Side-chain swaps in a minibinder for a PqqD family chaperone

The target is the lasso peptide biosynthesis PqqD family chaperone from Nocardiopsis alba.

Target sequence: MEFIDDTSIISTETEDGIVLLDQRKGVYWHLNGTAAEILRSLREDGDRDVAVAEIRDRYGIDESRARNDVEDLIRSLESVGVLRR

Starting binder, the first parent: SLEEYKKEARELLEELKELLREFEENENPSEEEFEEFNRRFKELVIRIEDLIEKIEFEEGGTAKFYIVPIGAGDEELFREMMQEQVEKYEKYLN

This is the structural model for those sequences.
């Protein structure tokens, strides 16, 4: 898992989550609170298992659900060009 | 209630469709007009997505994440973005 170069994607914290600006395309994305928490964890540690544990604990869901949510977000970030495959 | 959330989301979708029509009719928006189109789009998309989150929670789901487009600096990209979101919400709500 690899984030695209920081100069291409600018992130800004908001009260409601994270706003991402893709500077190459000139497109703005909004991540809600849950998505923002997953993204923060992945950026801090780069470890899916850490992100899964944090989401599981924060939302009180089982590990398989947390893992599916983390994997789903990673796929979404890849599809919009924030993460490289 | 679930039916109230769905009704509200459908009403917002109609507002989004009207926004798209207004944008298509304004062939040369000023910079201020374009910024206002982006602001209105962002508001509608976030409100619709928040309602969808409530609908899915009530239908037995957990809280869901989302990542959604909320604007663009290029007029053609913005138009395509609005069209895609309208299509997405039409399929989900109808």
């Amino acid at each position: 898992m690899e984030f695209i170069d920081d100069t291409s994607i600018i992130s800004t914290e908001t009260e409601d989550g994270i706003v991402l600006l893709d500077q190459r395309k000139g497109v703005y994305w909004h991540l809600n609170g849950t998505a923002a928490e997953i993204l923060r964890s992945l950026r801090e540690d780069g470890d899916r298992d850490v992100a899964v544990a944090e989401i599981r604990d924060r939302y009180g869901i089982d590990e398989s659900r947390a893992r599916n949510d983390v994997e789903d977000l990673i796929r979404s970030l890849e599809s919009v060009g924030v993460l490289r495959r | 209630s679930l039916e109230e959330y769905k009704k509200e989301a459908r009403e917002l979708l109609e507002e989004l469709k009207e926004l798209l029509r207004e944008f298509e009719e304004n062939e040369n928006p000023s910079e201020e007009e374009f910024e206002e189109f982006n602001r209105r789009f962002k508001e509608l998309v976030i409100r619709i997505e928040d309602l969808i989150e409530k609908i899915e929670f009530e239908e037995g789901g957990t809280a869901k994440f989302y990542i959604v487009p909320i604007g663009a600096g290029d007029e053609e990209l913005f138009r395509e973005m609005m069209q895609e979101q309208v299509e997405k919400y039409e399929k989900y709500l109808n």

All structures and binding outcomes here are computer predictions, not measurements.

Round 1. Would replacing the parent with the F65N/Y66D variant improve binding to the target?

Prediction: No, it is a lateral change, and the parent stays. In a binder loop, Phe65 lies against the target's Thr34, Ala35, Asp69, Asp72 and Leu73, while Asn65 reaches only Thr34 and Ala35. Binder Tyr66 packs against target His30 and Asn32 and hydrogen-bonds to Asn32, but Asp66 only grazes them. So much contact goes at no apparent cost that neither ring seems essential, though the swaps could offset each other.

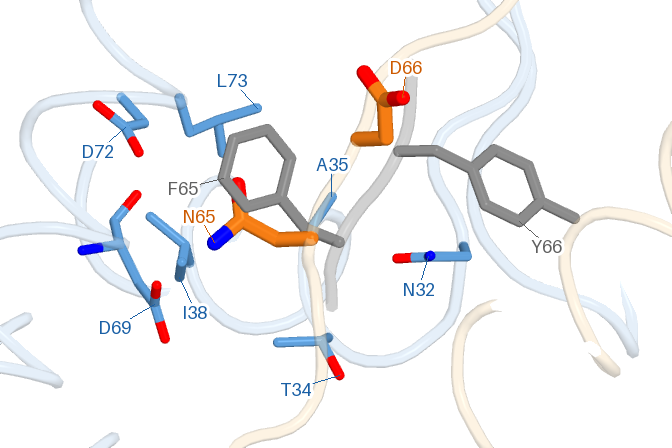
F65N/Y66D near target Asn32, Thr34, Ala35 and Asp69, with old side chains in gray, new ones in orange and target residues in blue. Each close-up shows one of several predicted models, with close polar atoms joined by dashes; a bond that most other predictions lack is treated as absent in the text.

Round 2. Does A63P/G73L reduce binding?

Prediction: No, it increases it, and this variant becomes the parent. Both swaps lie in binder loops. Ala63 has no steady contact, whereas Pro63 makes a backbone hydrogen bond to target Arg65. Binder Leu73 keeps the glycine's backbone bond to target Gly26 and adds packing against Gly26 and Tyr28. Proline may stiffen its loop and leucine may bury more greasy surface, but their shares cannot be separated.

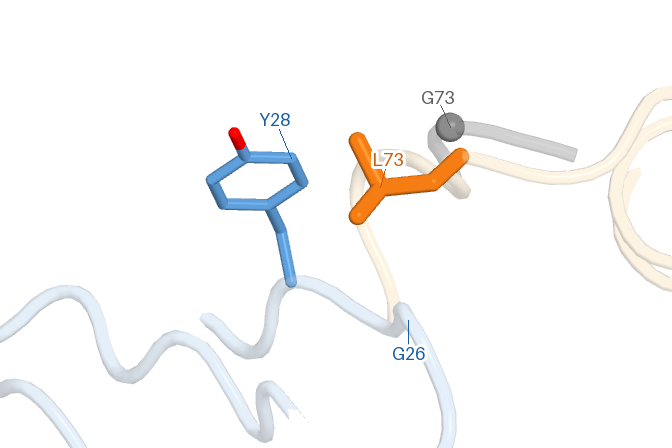
G73L beside target Gly26 and Tyr28.

Round 3. A colleague thinks T62M/F65A binds more poorly than the parent. Is that so?

Prediction: No, it binds more strongly and is the new parent. Binder Thr62 contacts only target Arg65. The longer, nonpolar Met62 bonds to Arg65 through its backbone and settles among target Thr34, Ile55, Tyr59, Ile61 and Asp69. Binder Ala65 touches just Thr34 and Ala35, and Pro63 loses its bond to Arg65. Methionine may fill a hydrophobic patch while alanine relieves crowding near the target's acidic Asp69 and Asp72, though neither is tested alone.

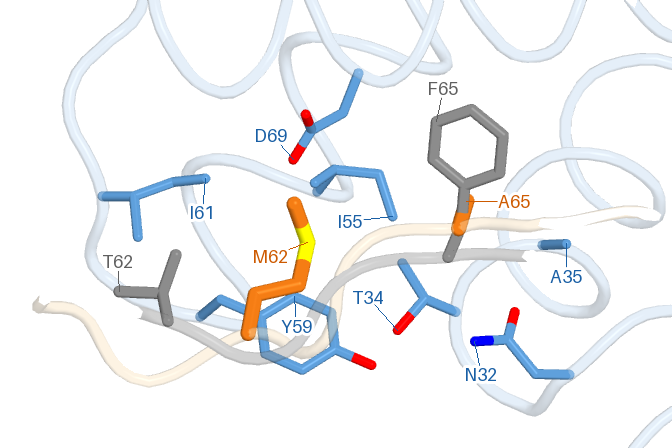
T62M/F65A among target Thr34, Ala35, Ile55, Tyr59, Ile61 and Asp69.

Round 4. What happens to affinity when Y66R/V68F is introduced?

Prediction: Affinity holds steady, so the parent is kept. Binder Arg66 gives up tyrosine's packing on target His30 and Asn32 but retains the backbone bonds to Asn32. On the binder's strand, Phe68 pairs with and packs against His30 just as valine does. Both positions probably work mainly through the backbone, which different side chains can supply.

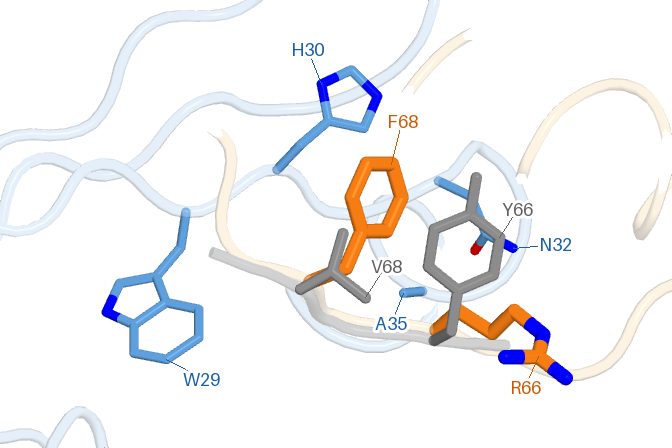
Y66R/V68F with target Trp29, His30, Asn32 and Ala35.

Round 5. If E53D/V68F were made, would binding suffer?

Prediction: Yes, binding would suffer, and the variant is dropped. In the binder's second helix, Glu53 hardly reaches target Asn32, while Asp53 hydrogen-bonds to it. Phe68 keeps valine's contacts, but binder Tyr66 comes off target His30. Since V68F is tolerated in round 4, suspicion falls on aspartate, which suits helices less well than glutamate. The contacts offer no clear explanation.

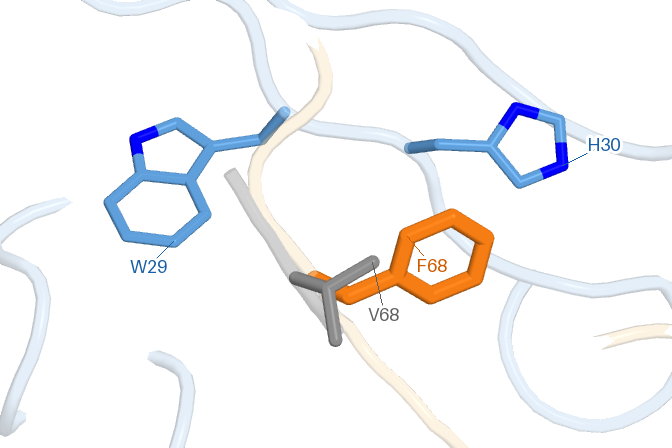
V68F next to target Trp29 and His30.

Round 6. Rate A65F/P69Y as positive, negative or null for affinity.

Prediction: Strongly negative, most likely, so the parent stands. Binder Phe65 regains target Asp69, Asp72 and Leu73. On the strand, Tyr69 rests on target Trp29 as proline does. Binder Tyr66 gains a hydrogen bond to target His30, while Val68 stops packing there. The ring at 65 may crowd the loop now that Met62 is present, or proline may be needed to shape the strand.

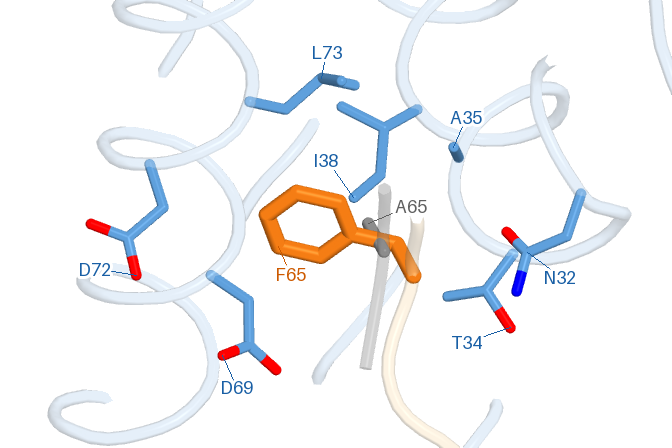
A65F facing target Thr34, Ala35, Ile38, Asp69, Asp72 and Leu73.

Round 7. Would A65H/Y66Q be an improvement on the parent?

Prediction: No, it is a major setback and is discarded. Binder His65 extends to target Asp69, Asp72 and Leu73 and hydrogen-bonds to the backbone of Asp69. Gln66 holds on to target Asn32 but leaves His30, and binder Lys64 loses its salt bridge to Asp72. Position 66 has already tolerated change, so bulk at 65 is the likelier cause, despite its extra contacts.

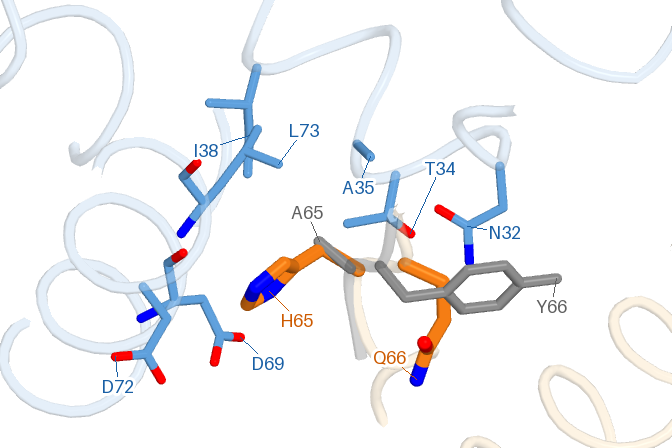
A65H/Y66Q near target Asn32, Thr34, Ala35, Asp69 and Asp72.

Round 8. Does P69T/A72M weaken binding?

Prediction: Yes, it weakens it sharply, and the parent remains. Both swaps are on the binder's strand. Thr69 adds a hydrogen bond to the packing on target Trp29. Ala72 only brushes target Gly26 and Tyr28, whereas Met72 lies against Val27, which loses touch with Leu77 and Met81 of the binder's third helix. Methionine may push that helix aside, and losing proline may loosen the strand.

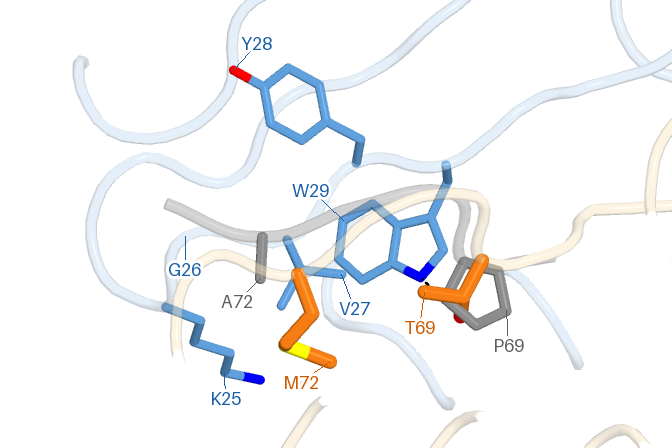
P69T/A72M along the target stretch from Lys25 to Trp29.

Round 9. Is my colleague right that M62I/I67K binds more poorly than the parent?

Prediction: Yes, far more poorly, so it is not kept. The shorter, branched Ile62 still meets target Tyr59 and Ile61 but misses Thr34, Ile55 and Asp69. On the binder's strand, Lys67 keeps isoleucine's contacts with target Trp29, Leu31 and Ser76 and adds a hydrogen bond to Ser76. That bond probably cannot repay placing a charge in so hydrophobic a site, and the reduced reach at 62 may contribute.

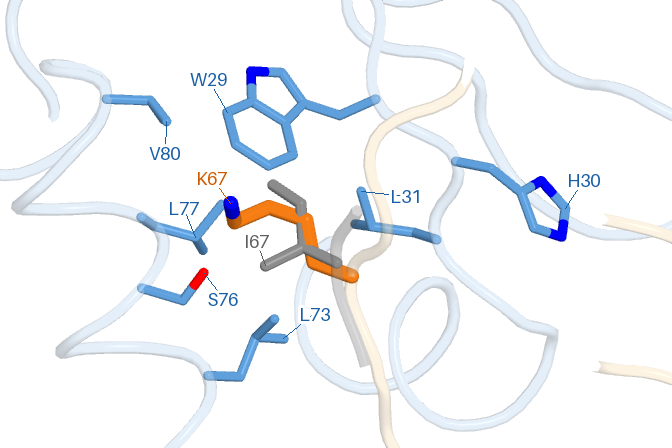
I67K among target Trp29, Leu31, Leu73, Ser76, Leu77 and Val80.

Round 10. How does affinity respond to Y66H/L73R?

Prediction: It holds steady, and the parent is unchanged. Binder His66 retains target Asn32 but not His30. Arg73 keeps its backbone bond and packing with target Gly26 but releases Tyr28. The salt bridge from binder Lys64 to target Asp72 also goes. These losses seem affordable, although binder Glu49 and Glu53 may compensate through new contacts with target His30 and Gly33, respectively.

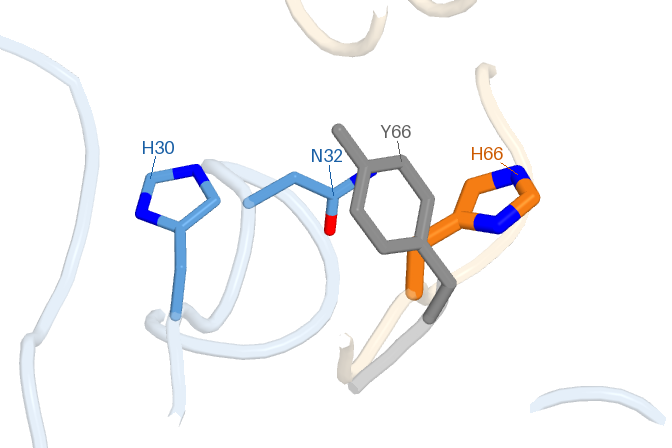
Y66H beside target His30 and Asn32.

Round 11. Would binding suffer with M62Y/P69I?

Prediction: Yes, it would, and the parent stays. Binder Tyr62 packs against target Ile55, Tyr59, Ile61 and Arg65 and hydrogen-bonds to Asp69, but loses Thr34 and the backbone bond to Arg65. Ile69 covers target Val27 as well as Trp29. The contacts look ample and do not account for the decline, but this is another weaker variant lacking proline's backbone restraint at 69.

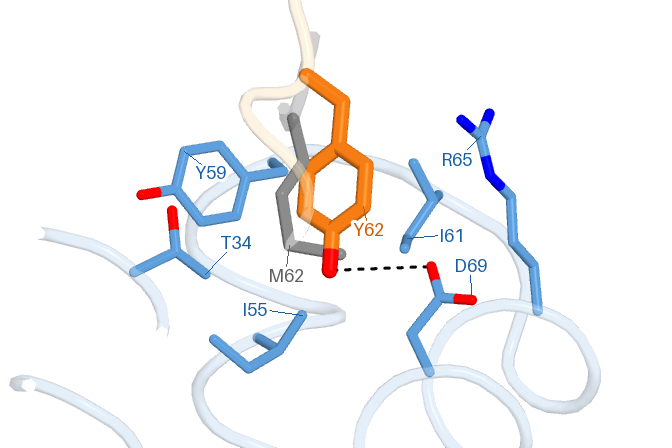
M62Y with target Thr34, Ile55, Tyr59, Ile61, Arg65 and Asp69.

Round 12. Is Y66D/I67H positive, negative or null for affinity?

Prediction: Most likely strongly negative, so it is set aside. Binder Asp66 keeps the backbone bonds to target Asn32 without tyrosine's packing. His67 touches target Trp29, Leu31 and Ser76, just as isoleucine does. Y66D is tolerated in round 1, albeit on an earlier parent, which points toward histidine. A flat, polar ring probably suits this greasy site poorly.

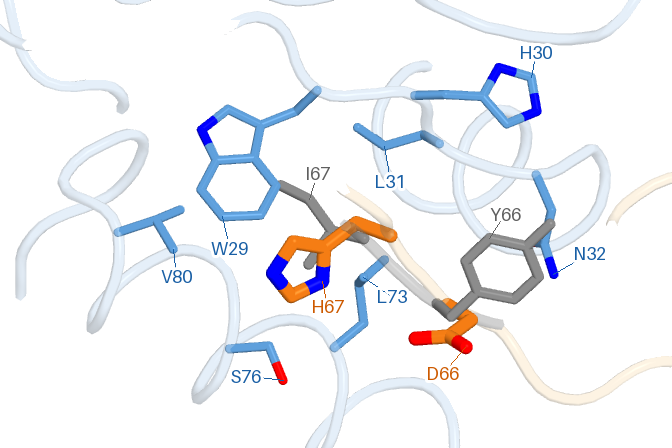
Y66D/I67H near target Trp29, His30, Leu31, Asn32 and Ser76.

Round 13. Would trading the parent for A65L/I67M improve binding?

Prediction: No, it is a large setback, and the parent is retained. Binder Leu65 reaches beyond alanine's contacts to target Ile38 and Asp69. Met67 adds target Leu73, Leu77 and Val80 to isoleucine's partners. Meanwhile binder Val68 loses its packing on target His30, and Lys64 its salt bridge. Both swaps are nonpolar, so shape is the probable trouble: longer side chains may wedge the partners apart, and methionine lacks the branching that favors a strand.

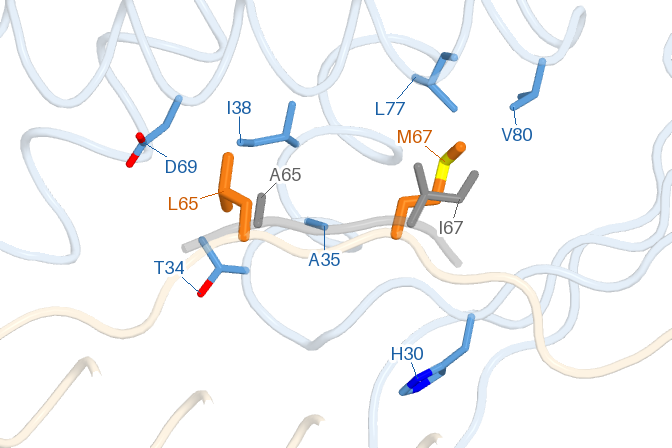
A65L/I67M facing target Thr34, Ala35, Ile38, Asp69, Leu77 and Val80.

Round 14. Does P63K/I70V reduce binding?

Prediction: No, binding holds, and the parent carries on. In the parent, binder Pro63 makes a backbone bond to target Thr34, while Lys63 merely skims Asp69. On the strand, Val70 loses isoleucine's contact with target Val19 but still pairs with Tyr28 and packs against Tyr28, Trp29 and His30. Valine plausibly works because it is also branched and hydrophobic, and Pro63 appears dispensable here.

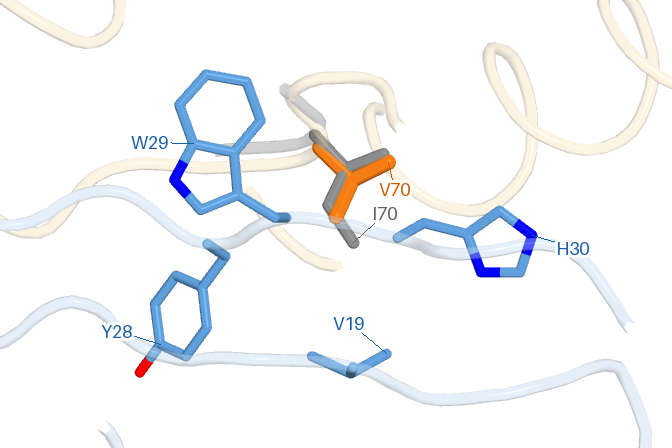
I70V against target Val19, Tyr28, Trp29 and His30.

Round 15. My colleague expects M62H/L73R to bind less well than the parent. Do you agree?

Prediction: No, binding is comparable, so the parent stays. Binder His62 gives up target Thr34, Ile55, Tyr59 and Arg65, but keeps Ile61 and Asp69 and hydrogen-bonds to the latter. Arg73 remains bonded to target Gly26 and trades Tyr28 for Leu21. A polar bond may make up for lost packing at 62, so methionine's full reach seems optional.

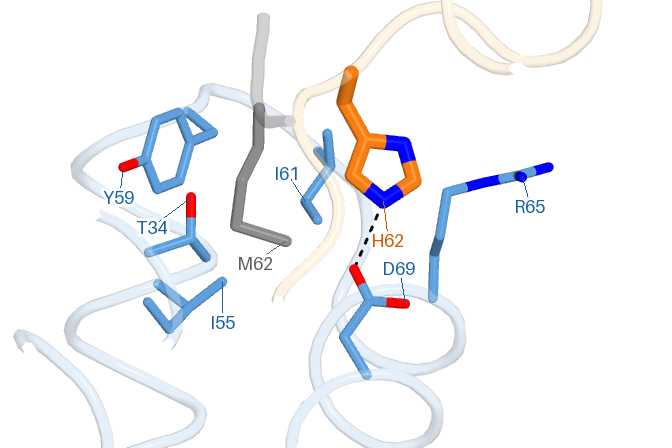
M62H near target Thr34, Ile55, Tyr59, Ile61, Arg65 and Asp69.

Round 16. What does Y66H/V68F do to affinity?

Prediction: Affinity stays level, and the variant is not adopted. Binder His66 leaves target His30 but stays bonded to Asn32, and Phe68 preserves valine's pairing and packing with His30. Binder Ile70 slips off target Trp29, as in round 4. Again the intact backbone bonds seem to matter more than these side chains.

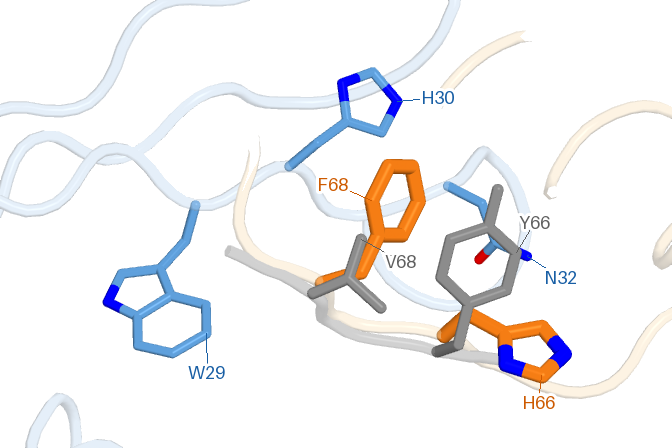
Y66H/V68F beside target Trp29, His30 and Asn32.

Round 17. If Y66K/M81L were made, would binding suffer?

Prediction: No, it would hold steady, leaving the parent in place. Binder Lys66 sheds tyrosine's packing but keeps the backbone bonds to target Asn32. In the binder's third helix, Leu81 covers target Val27 as methionine does, suggesting that either nonpolar side chain serves.

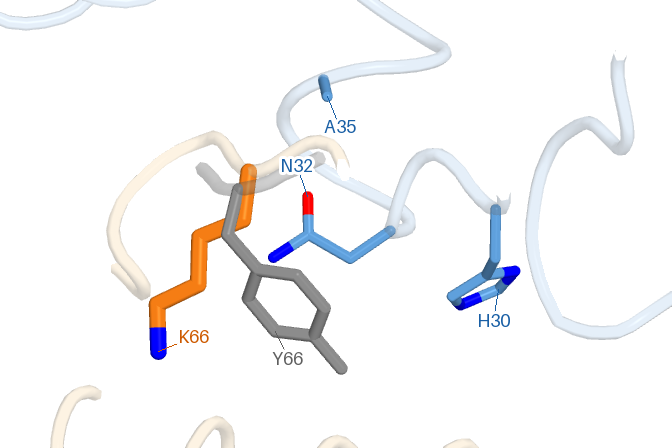
Y66K with target His30, Asn32 and Ala35.

Round 18. Rate M62F/V68F for affinity: positive, negative or null?

Prediction: Null, most likely, so the parent is kept. Binder Phe62 packs against target Tyr59, Ile61, Arg65 and Asp69, missing Thr34, Ile55 and methionine's backbone bond to Arg65. Phe68 again matches valine at target His30. Position 62 appears to have room for a ring, which hints that P69I is the costlier swap in round 11.

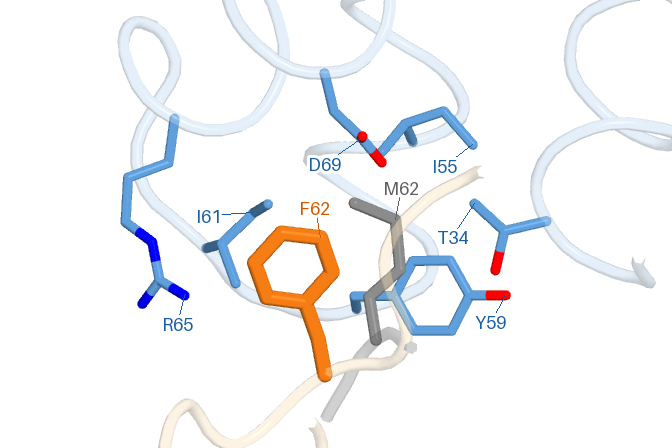
M62F among target Thr34, Ile55, Tyr59, Ile61, Arg65 and Asp69.

Round 19. Would G61Y/P69H improve on the parent?

Prediction: No, it is a severe setback and is dropped. In the binder's loop, Gly61 has no steady contact, and Tyr61 scarcely meets target Arg65. His69 rests on target Trp29 as proline does. The contacts leave the drop unexplained. Glycine's flexibility or proline's rigidity may be needed to hold the backbone's shape.

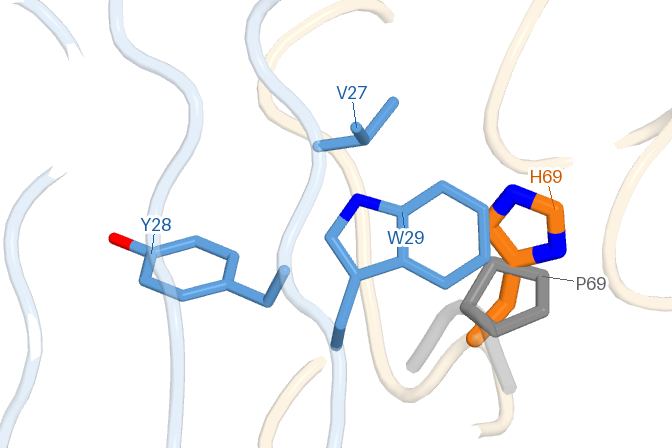
P69H next to target Val27, Tyr28 and Trp29.

The best design is the parent from round 3, which carries T62M/A63P/F65A/G73L. Its interface is modelled with confidence, and it is predicted to bind far better than the starting binder.

Final sequence: SLEEYKKEARELLEELKELLREFEENENPSEEEFEEFNRRFKELVIRIEDLIEKIEFEEGGMPKAYIVPIGALDEELFREMMQEQVEKYEKYLN

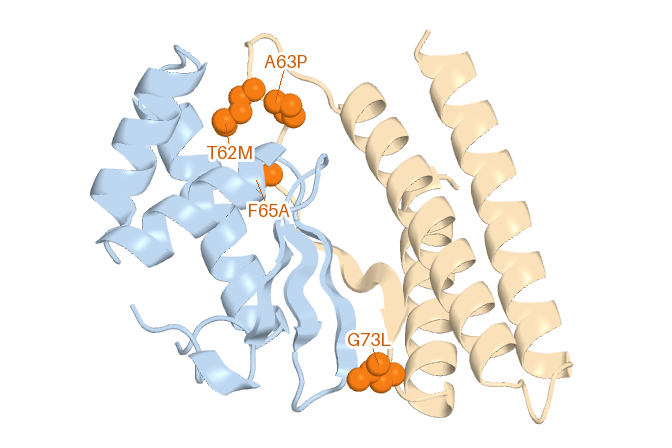
The final complex, with the target in pale blue, the binder in pale orange and the side chains that differ from the start as orange spheres.

The predictions favor a binder that lays a strand along the target, with backbone bonds from binder positions 66, 68, 70, 71 and 73 to target Asn32, His30, Tyr28 and Gly26. Side chains at 66, 68 and 73 can vary. The demanding positions appear to be Ile67, against target Trp29 and Leu31, and Pro69, against Trp29. Every variant replacing either is predicted to be weaker, though each carries a second swap.

Around that strand, the predictions favor isoleucine or valine at binder position 70 and methionine or leucine at 81, over target Val27. They favor methionine at 62, reaching toward target Ile55, Tyr59 and Ile61, with phenylalanine or histidine as comparable alternatives, and a small residue at 65, against target Thr34 and Ala35. They count against bulk at 65, polar or longer side chains at 67 and loss of proline at 69, and less clearly against enlarging 61 or 72 or shortening Glu53, even where such swaps add contacts.